The target is a GNAT family N-acetyltransferase from Kribbella.

Target sequence: MALAEAIRSARHLSADIAAIRGLVPSGGIRRLDDLRFVVYDDDKAFAVFTHMHYLRSARPGSVNFALVDRSSGLPVALCSATPLDWQRLGGALEQRYGVLLEEVWDISRVYSFQVAPHNAISRLLAEVRRWFRRERRDASLLVTTVDPNLGFTGTSYRAANWQEWLRVRPRPYLYLYRQYVSPRQLRLEFGSASRHDLHERLGVRLEVSKAALLDSSIYCCRLRGSTDPVPLDQLPRLRR

Starting minibinder sequence: DDAIAELREFEREHGITLAQAAAILKRYAQEAARLDPDYRVKVHYDPERRQYVITVRQGDRRERYEVPPD

Structure prediction before any mutation:
Amino acid sequence: MALAEAIRSARHLSADIAAIRGLVPSGGIRRLDDLRFVVYDDDKAFAVFTHMHYLRSARPGSVNFALVDRSSGLPVALCSATPLDWQRLGGALEQRYGVLLEEVWDISRVYSFQVAPHNAISRLLAEVRRWFRRERRDASLLVTTVDPNLGFTGTSYRAANWQEWLRVRPRPYLYLYRQYVSPRQLRLEFGSASRHDLHERLGVRLEVSKAALLDSSIYCCRLRGSTDPVPLDQLPRLRR
Amino acid sequence: DDAIAELREFEREHGITLAQAAAILKRYAQEAARLDPDYRVKVHYDPERRQYVITVRQGDRRERYEVPPD
């Protein structure tokens, strides 16, 4: 598929372009020294994650962070931390590692613009860890899900000294009119995230990802206590 | 060649910079890759040549575009 075809297909994203126009930094690659860590404005972070992130959404109840360009104030790299509400993962963390669900925050979104330097995400994650150690004394663990089916390798998390503790069985990605839709969005709009229910009861036809489905990795970062590496001979494997 | 002209028209049509256009193309490429795993679009900045480089791969076909900044 040629670049011209990709551009023609992207032309229908005019609302997304309008929503983020004033938030996208231009120019060349930034140096890390030109970036400043901030707790970032919720509405601006929401706009970036809703319109630019591959999940096209932001989660409520989040604290948002960015490395902003010192000269312009524009965000170069962003992430969102959300209290973990995933009961099955919380149970596994408690059973195997003694960590309670209420002590856990999820790095639920990460995004970088094209001007971000090579190590911007790992620097951002390091700053977020320091922020949590100071500002959230009841938090003990940060977690994130890394999905290799989307091309993510976890390199930034490993560079920030996070460790893989668990794996999660894959779930196929669903699309409505060639746009990604999450189970949460499907439940909100249609009252069900079951592909069978949507097709049979409601006549809603979803496309399913064609990529081979690999397990996702759960990377963890302790905020307190021992930093000893977790022995990884057999990683627990969870269902979603 | 035609692709670069179309990219410039896309920028003009929406009143956006090349960096903004590149961000939108990256987003679209990620959606397309989920539906067609053999399709990839990469966008990066070459600091030596001070220009964006867009690489499009589909199966065995590979195209490379060098795009000067606005």

Nothing here is measured in a laboratory: every structure is a prediction, and every effect is judged by computation.

## Mutant 1

It is through p.His14Phe + p.Ala23Val + p.Val43Ile that the binder is modified, and its predicted affinity falls. In the starting design, our first template, His14 lies against the target's Ser14 and Ile17 and makes a backbone hydrogen bond to its Arg21. Binder Ala23 grazes target Met52 and Tyr111, while binder Val43 meets target Gln114. The mutant cannot be placed reliably, so the cause stays open and the template stands.

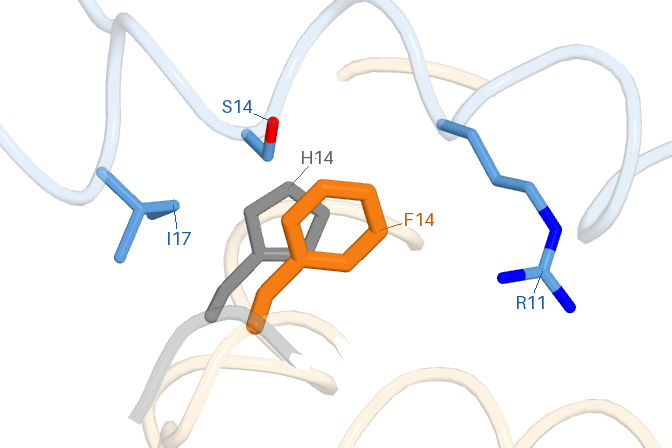
Replacement p.His14Phe near target Arg11, Ser14 and Ile17, with the old side chain gray, the new one orange and target residues blue. The close-ups each come from a single predicted structure, whose polar contacts are dashed; the text goes by what most predictions agree on, which may be fewer bonds.

## Mutant 2

Swapping in p.Arg34Phe + p.Tyr65Arg is expected to leave a weaker binder. Arg34, on the binder's second helix, hydrogen-bonds to the backbone of target Tyr54 and touches target Leu150 and Tyr175. Tyr65, on its third strand, rests on target Leu3. No dependable pose emerges, but a phenylalanine side chain cannot donate that bond, and arginine is probably a poor partner for leucine.

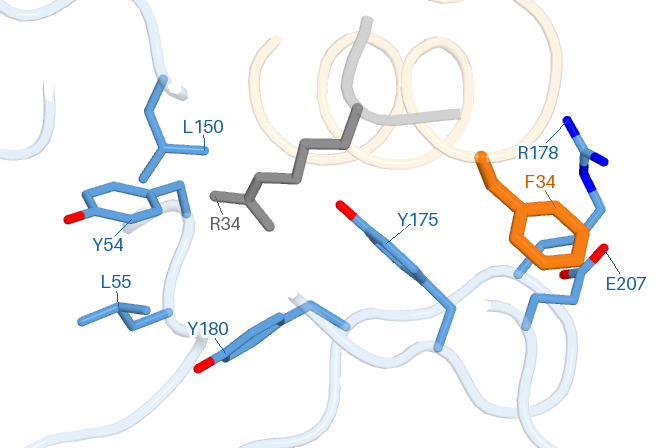
Replacement p.Arg34Phe, overlaid on the template's pose, near target Tyr54, Leu150 and Tyr175.

## Mutant 3

The modelled interaction between the target and the p.Ile16Leu + p.Ala23Val + p.Arg34Gly mutant benefits greatly. In the loop between the binder's helices, Leu16 keeps the contact with target Ile17. On the second helix, Val23 fits against target Ile17, Val24, Met52 and Phe113, a hydrophobic patch that alanine hardly reaches. Binder Gly34 trades arginine's contacts for a backbone-to-backbone hydrogen bond with target Lys210.

Elsewhere, binder Gly15 gains a backbone hydrogen bond to target Arg21, while binder Glu6 loses its salt bridge to target Arg11. Better filling of the patch is a plausible explanation, although no replacement is tested alone. All three enter the template.

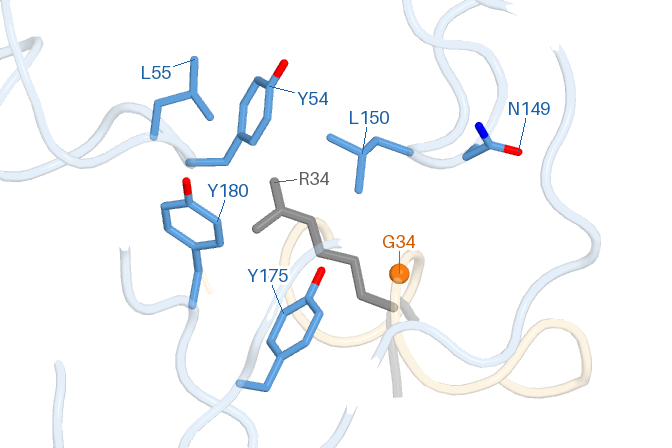
Replacement p.Arg34Gly near target Tyr54, Leu150 and Tyr175.

## Mutant 4

With p.Leu7Tyr + p.Tyr65His, predicted affinity falls sharply. The template's Leu7 and Tyr65 cover target Ile7 and Leu3, respectively. The mutant's position is uncertain, but a bulkier ring at 7 and a smaller, more polar one at 65 may suit this nonpolar helix face poorly.

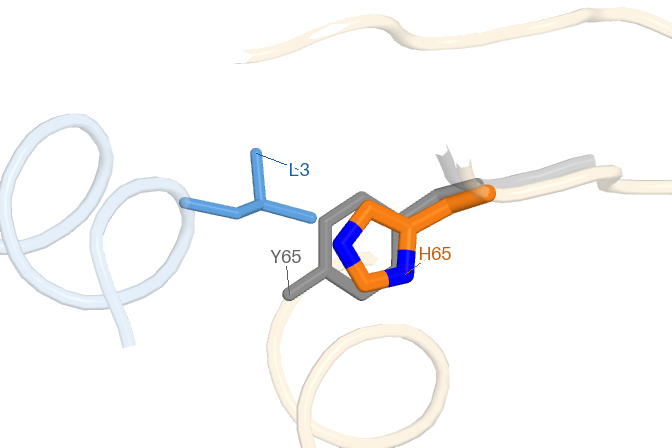
Replacement p.Tyr65His beside target Leu3.

## Mutant 5

Swapping in p.Asp2Tyr + p.Glu6Tyr is predicted to leave a much weaker binder. On the binder's first helix, Asp2 has no lasting target contact, whereas Glu6 touches target Ala4 and forms a salt bridge with target Arg8. Tyrosine cannot supply that charge, which may help explain why no clear binding mode appears.

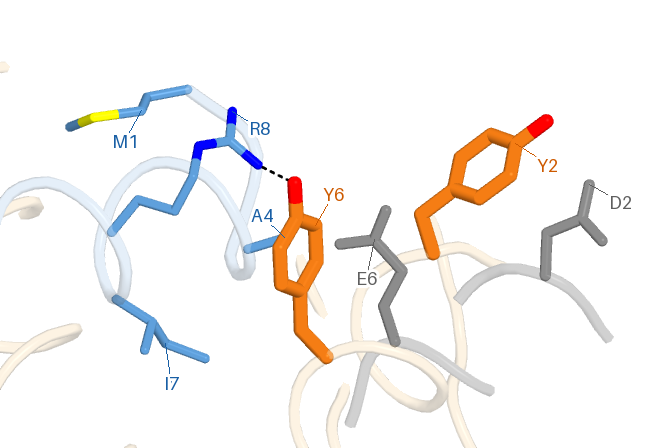
Replacements p.Asp2Tyr + p.Glu6Tyr with target Met1, Ala4, Ile7 and Arg8.

## Mutant 6

The computed interaction between the target and the p.Tyr45Arg + p.Glu63Gln mutant suffers badly. Tyr45, on the binder's first strand, lies against target loop residues Gly27, Gln114 and Val115, while binder Glu63 only brushes target Ala2 and Leu3. A flexible cation may fit those uncharged loops less well than a flat ring, though there is no trustworthy pose to confirm it.

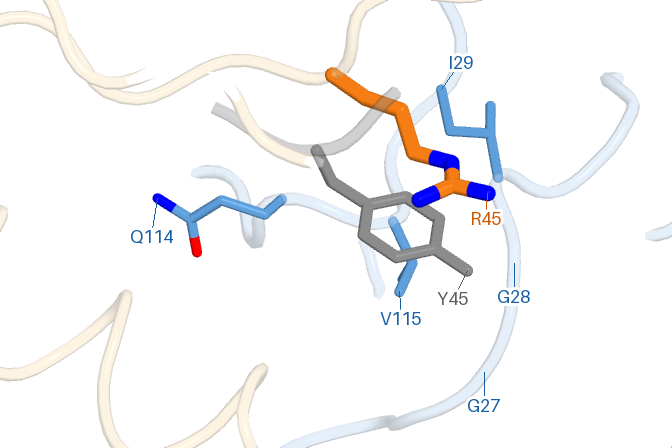
Replacement p.Tyr45Arg among target Gly27, Gln114 and Val115.

## Mutant 7

The binder is modified through p.Pro37Ile + p.Tyr52Phe, and its predicted affinity drops steeply. Binder Pro37, in a loop, contacts target Ala211, and Tyr52, on the second strand, contacts target Gln114. The mutant loses both a backbone constraint and a hydroxyl, and with its placement unresolved we cannot tell which matters.

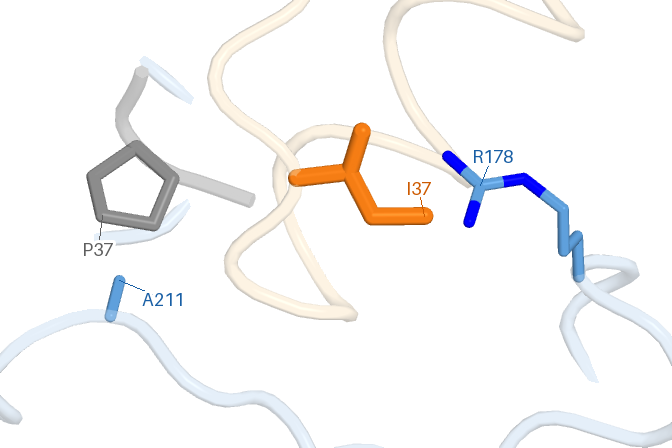
Replacement p.Pro37Ile, overlaid on the template's pose, near target Arg178 and Ala211.

## Mutant 8

Introducing p.Gln20Trp + p.Glu63Lys is expected to weaken binding greatly. Gln20, on the binder's second helix, sits against target Ile17 and Val24 and hydrogen-bonds to the backbone of target Arg21. Tryptophan is probably too bulky to reproduce that arrangement. The charge reversal at the binder's peripheral position 63 may also contribute, since no reliable structure separates the two effects.

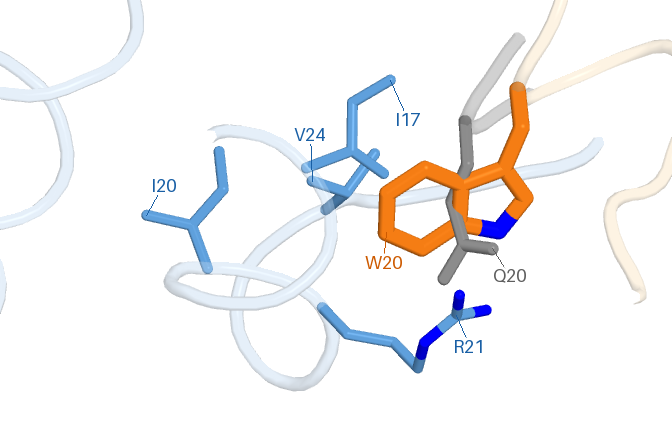
Replacement p.Gln20Trp near target Ile17, Arg21 and Val24.

## Mutant 9

The predicted interaction of the p.Ile24Leu + p.Pro37Ala mutant with the target suffers heavily. Ile24, on the binder's second helix, nestles among target Ala10, Leu13 and Ile17. Leucine has the same size but branches differently, and alanine may loosen the binder loop that meets target Ala211. Either could account for the lack of a settled pose.

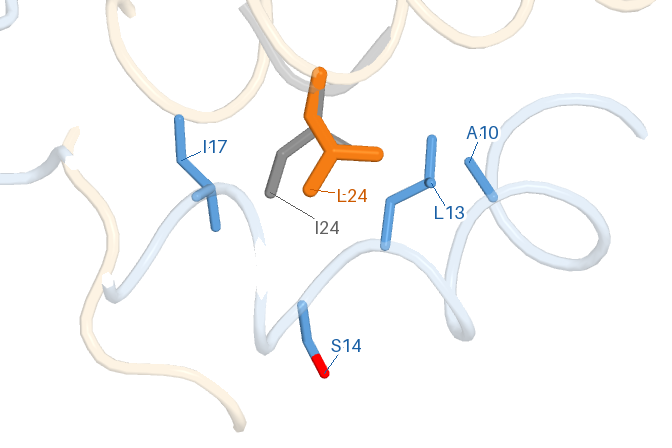
Replacement p.Ile24Leu against target Ala10, Leu13 and Ile17.

## Mutant 10

It is through p.Ala3Pro + p.Tyr28Arg + p.Tyr45Phe that the binder is modified, and its computed affinity falls far. In the template, Ala3 touches target Leu3, and Tyr28 lies along target Ala6, Ser9 and Ala10. Proline may disturb the binder's first helix, arginine adds a positive charge to its second, and Phe45 lacks the hydroxyl of the ring near target Gln114. The modelled complex is too uncertain to apportion blame.

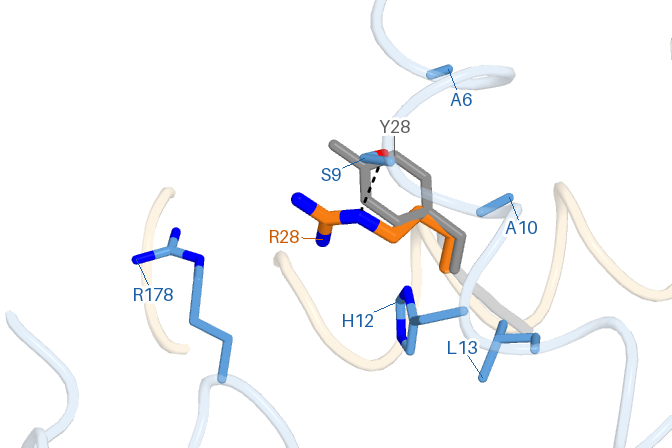
Replacement p.Tyr28Arg near target Ser9, Ala10, His12 and Arg178.

## Mutant 11

Swapping in p.Phe10Leu + p.Val23Ile + p.Arg27Tyr is predicted to leave a weaker binder. Binder Leu10 keeps target Ile7 but loses target Arg11. Binder Ile23 retains target Val24, yet exchanges the target's Ile17, Met52 and Phe113 for its Ser26 and Gln114. Binder Tyr27 removes a positive charge near target Arg56 and meets target His51, Met52 and Tyr54, but gives up target Leu13.

The binder also shifts, and its Ile24 parts from target Ala10 and Leu13. Lost hydrophobic packing seems to outweigh any relief of repulsion.

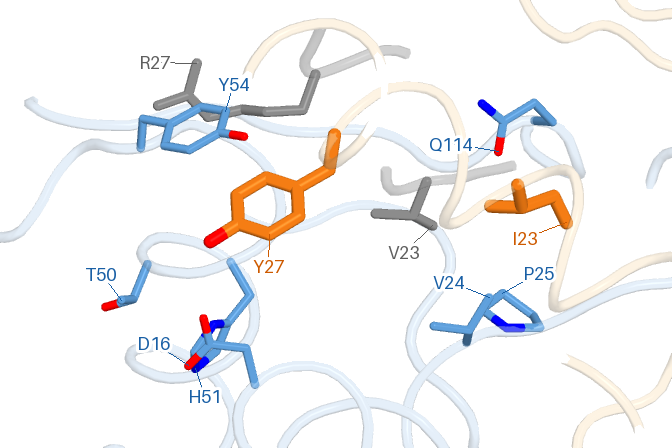
Replacements p.Val23Ile + p.Arg27Tyr with target Val24, His51, Tyr54 and Gln114.

## Mutant 12

The modelled interaction between the target and the p.Ile24Leu + p.Glu63Ala mutant suffers severely. Binder Glu63 hardly reaches the target, whereas binder Ile24 is seated on target Ala10, Leu13 and Ile17. Leucine at 24 again accompanies an ill-defined complex, now with a different partner. This suggests, without proving, that isoleucine's shape matters.

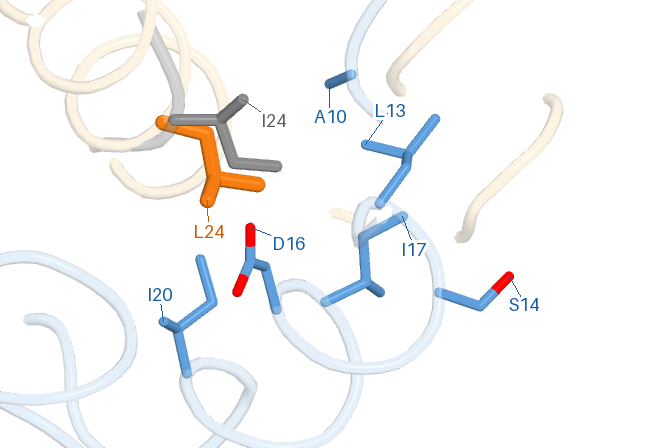
Replacement p.Ile24Leu near target Ala10, Leu13, Ile17 and Ile20.

## Mutant 13

With p.Leu25Tyr + p.Tyr52Phe, predicted affinity falls. Binder Tyr25 keeps leucine's contact with target Ile7 and adds target Leu3, while binder Phe52 loses target Gln114. The pose moves: binder Phe10 leaves target Arg11 for target Leu13 and Ile17, and binder Ala3 and Leu7 release target Leu3 and Ile7. A local gain in contact can thus come with losses elsewhere.

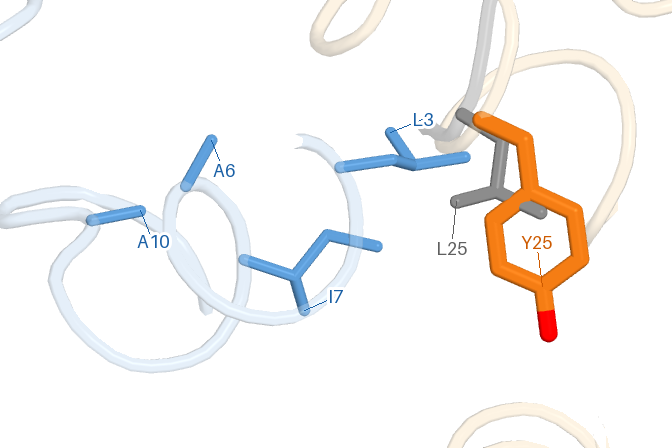
Replacement p.Leu25Tyr against target Leu3, Ala6, Ile7 and Ala10.

## Mutant 14

Swapping in p.Leu16Met + p.Tyr28Ser + p.Tyr39Met is expected to leave a far weaker binder. The template's Leu16 touches target Ile17, its Tyr28 covers target Ala6, Ser9 and Ala10, and its Tyr39 skims target Ala2 and Ala6. Serine may surrender packing without offering anything in return, but the mutant has no credible pose in which to check this.

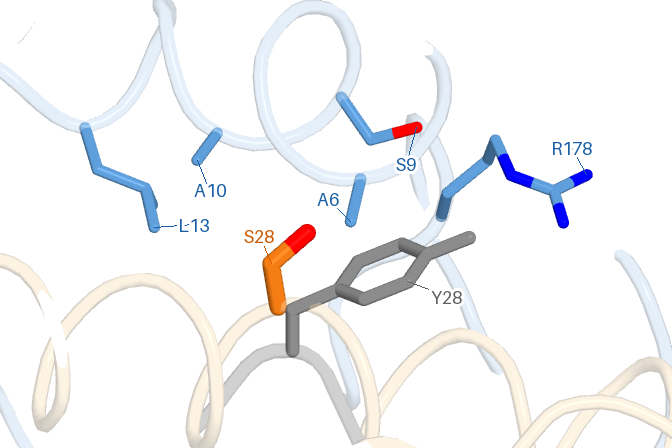
Replacement p.Tyr28Ser near target Ala6, Ser9 and Ala10.

## Mutant 15

The computed interaction between the target and the p.Glu6Asp + p.Phe10Val + p.Leu25Ala mutant suffers greatly. In the template, Glu6 pairs with target Arg8, Phe10 lies on target Ile7 and Arg11, and Leu25 also meets that Ile7. The mutant cannot be positioned with confidence. Each new side chain is shorter and may fall short of the target helix.

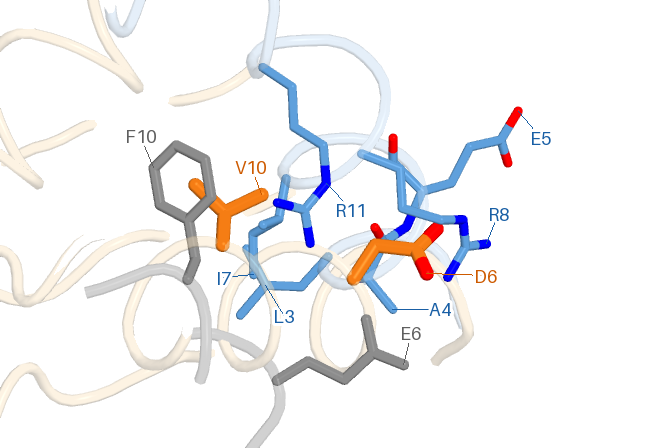
Replacements p.Glu6Asp + p.Phe10Val, overlaid on the template's pose, near target Ala4, Ile7, Arg8 and Arg11.

## Mutant 16

The binder is modified through p.Lys26Gln + p.His44Arg, and its predicted affinity rises. Local contacts do not explain why. Binder Lys26 hydrogen-bonds to the backbone of target Ser112 and leans on target Gln114, whereas Gln26 merely grazes the latter. Binder Arg44 loses histidine's faint contact with the same residue.

The gains lie elsewhere: binder Leu25 reaches target Ala6, and target Arg30 forms a backbone hydrogen bond with binder Pro47 and a salt bridge with binder Glu48. Both replacements join the template.

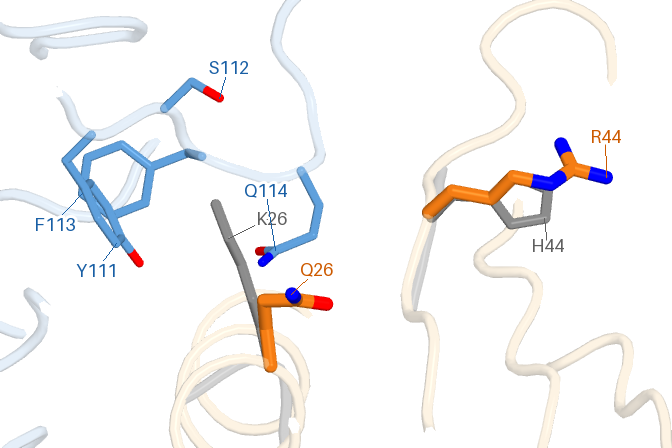
Replacements p.Lys26Gln + p.His44Arg near target Ser112 and Gln114.

## Mutant 17

Swapping in p.His14Phe + p.Tyr28Glu is predicted to leave a stronger binder. Binder Phe14 keeps target Ser14 and adds target Arg11. Binder Glu28 gives up target Ala6 but retains the target's Ser9 and Ala10, hydrogen-bonds to its His12 and forms a salt bridge with its Arg178. The newly gained contact of binder Leu25 and hydrogen bond of binder Pro47 are lost.

Charge complementarity at 28 would also fit the poor results with arginine and serine there, although none is tested alone. Phe14 also appears in the weaker mutant 1, a reminder that a group's result need not apply to each member. Both replacements are kept.

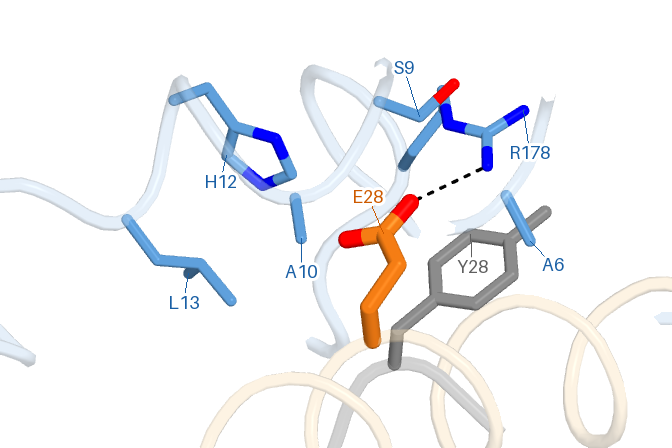
Replacement p.Tyr28Glu with target Ser9, Ala10, His12 and Arg178.

## What the target wants

The best design carries p.His14Phe + p.Ile16Leu + p.Ala23Val + p.Lys26Gln + p.Tyr28Glu + p.Arg34Gly + p.His44Arg and is predicted to bind far better than the starting design.

Final sequence: DDAIAELREFEREFGLTLAQAAVILQREAQEAAGLDPDYRVKVRYDPERRQYVITVRQGDRRERYEVPPD

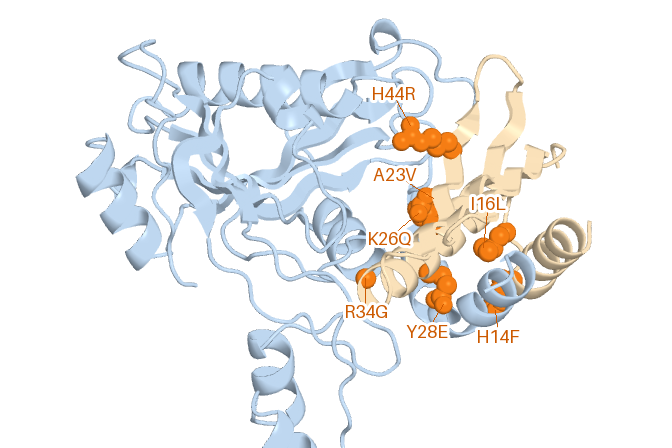
The whole final complex, with the target pale blue, the binder pale orange and side chains that differ from the start as orange spheres.

The predictions favor closely fitted hydrophobic side chains along the target helix that bears Leu3, Ile7, Ala10, Leu13 and Ile17. The binder supplies Phe10, Leu16, Ile24 and Leu25, while its strand residues Val41, Ile54, Val56 and Tyr65 gather around target Leu3. Compact valine at binder position 23 appears to suit target Val24, Met52 and Phe113, and tyrosine at 45 the loops at target Gly27 and Val115.

Around this core, they favor binder glutamates at 6, 13 and 28, facing target Arg8, Arg11 and Arg178. Binder Gln20 and Arg27 hydrogen-bond to the target's backbone, and binder Gly34 and Leu35 make backbone hydrogen bonds with target Ser209 and Lys210.

Because the replacements come in groups, the warnings are inferences. In the binder, the predictions argue against shortening 6, 10 and 25, enlarging 20, 23 or 25, changing the branching at 24, placing arginine or serine at 28, and giving up Pro37 or the tyrosines at 45, 52 and 65.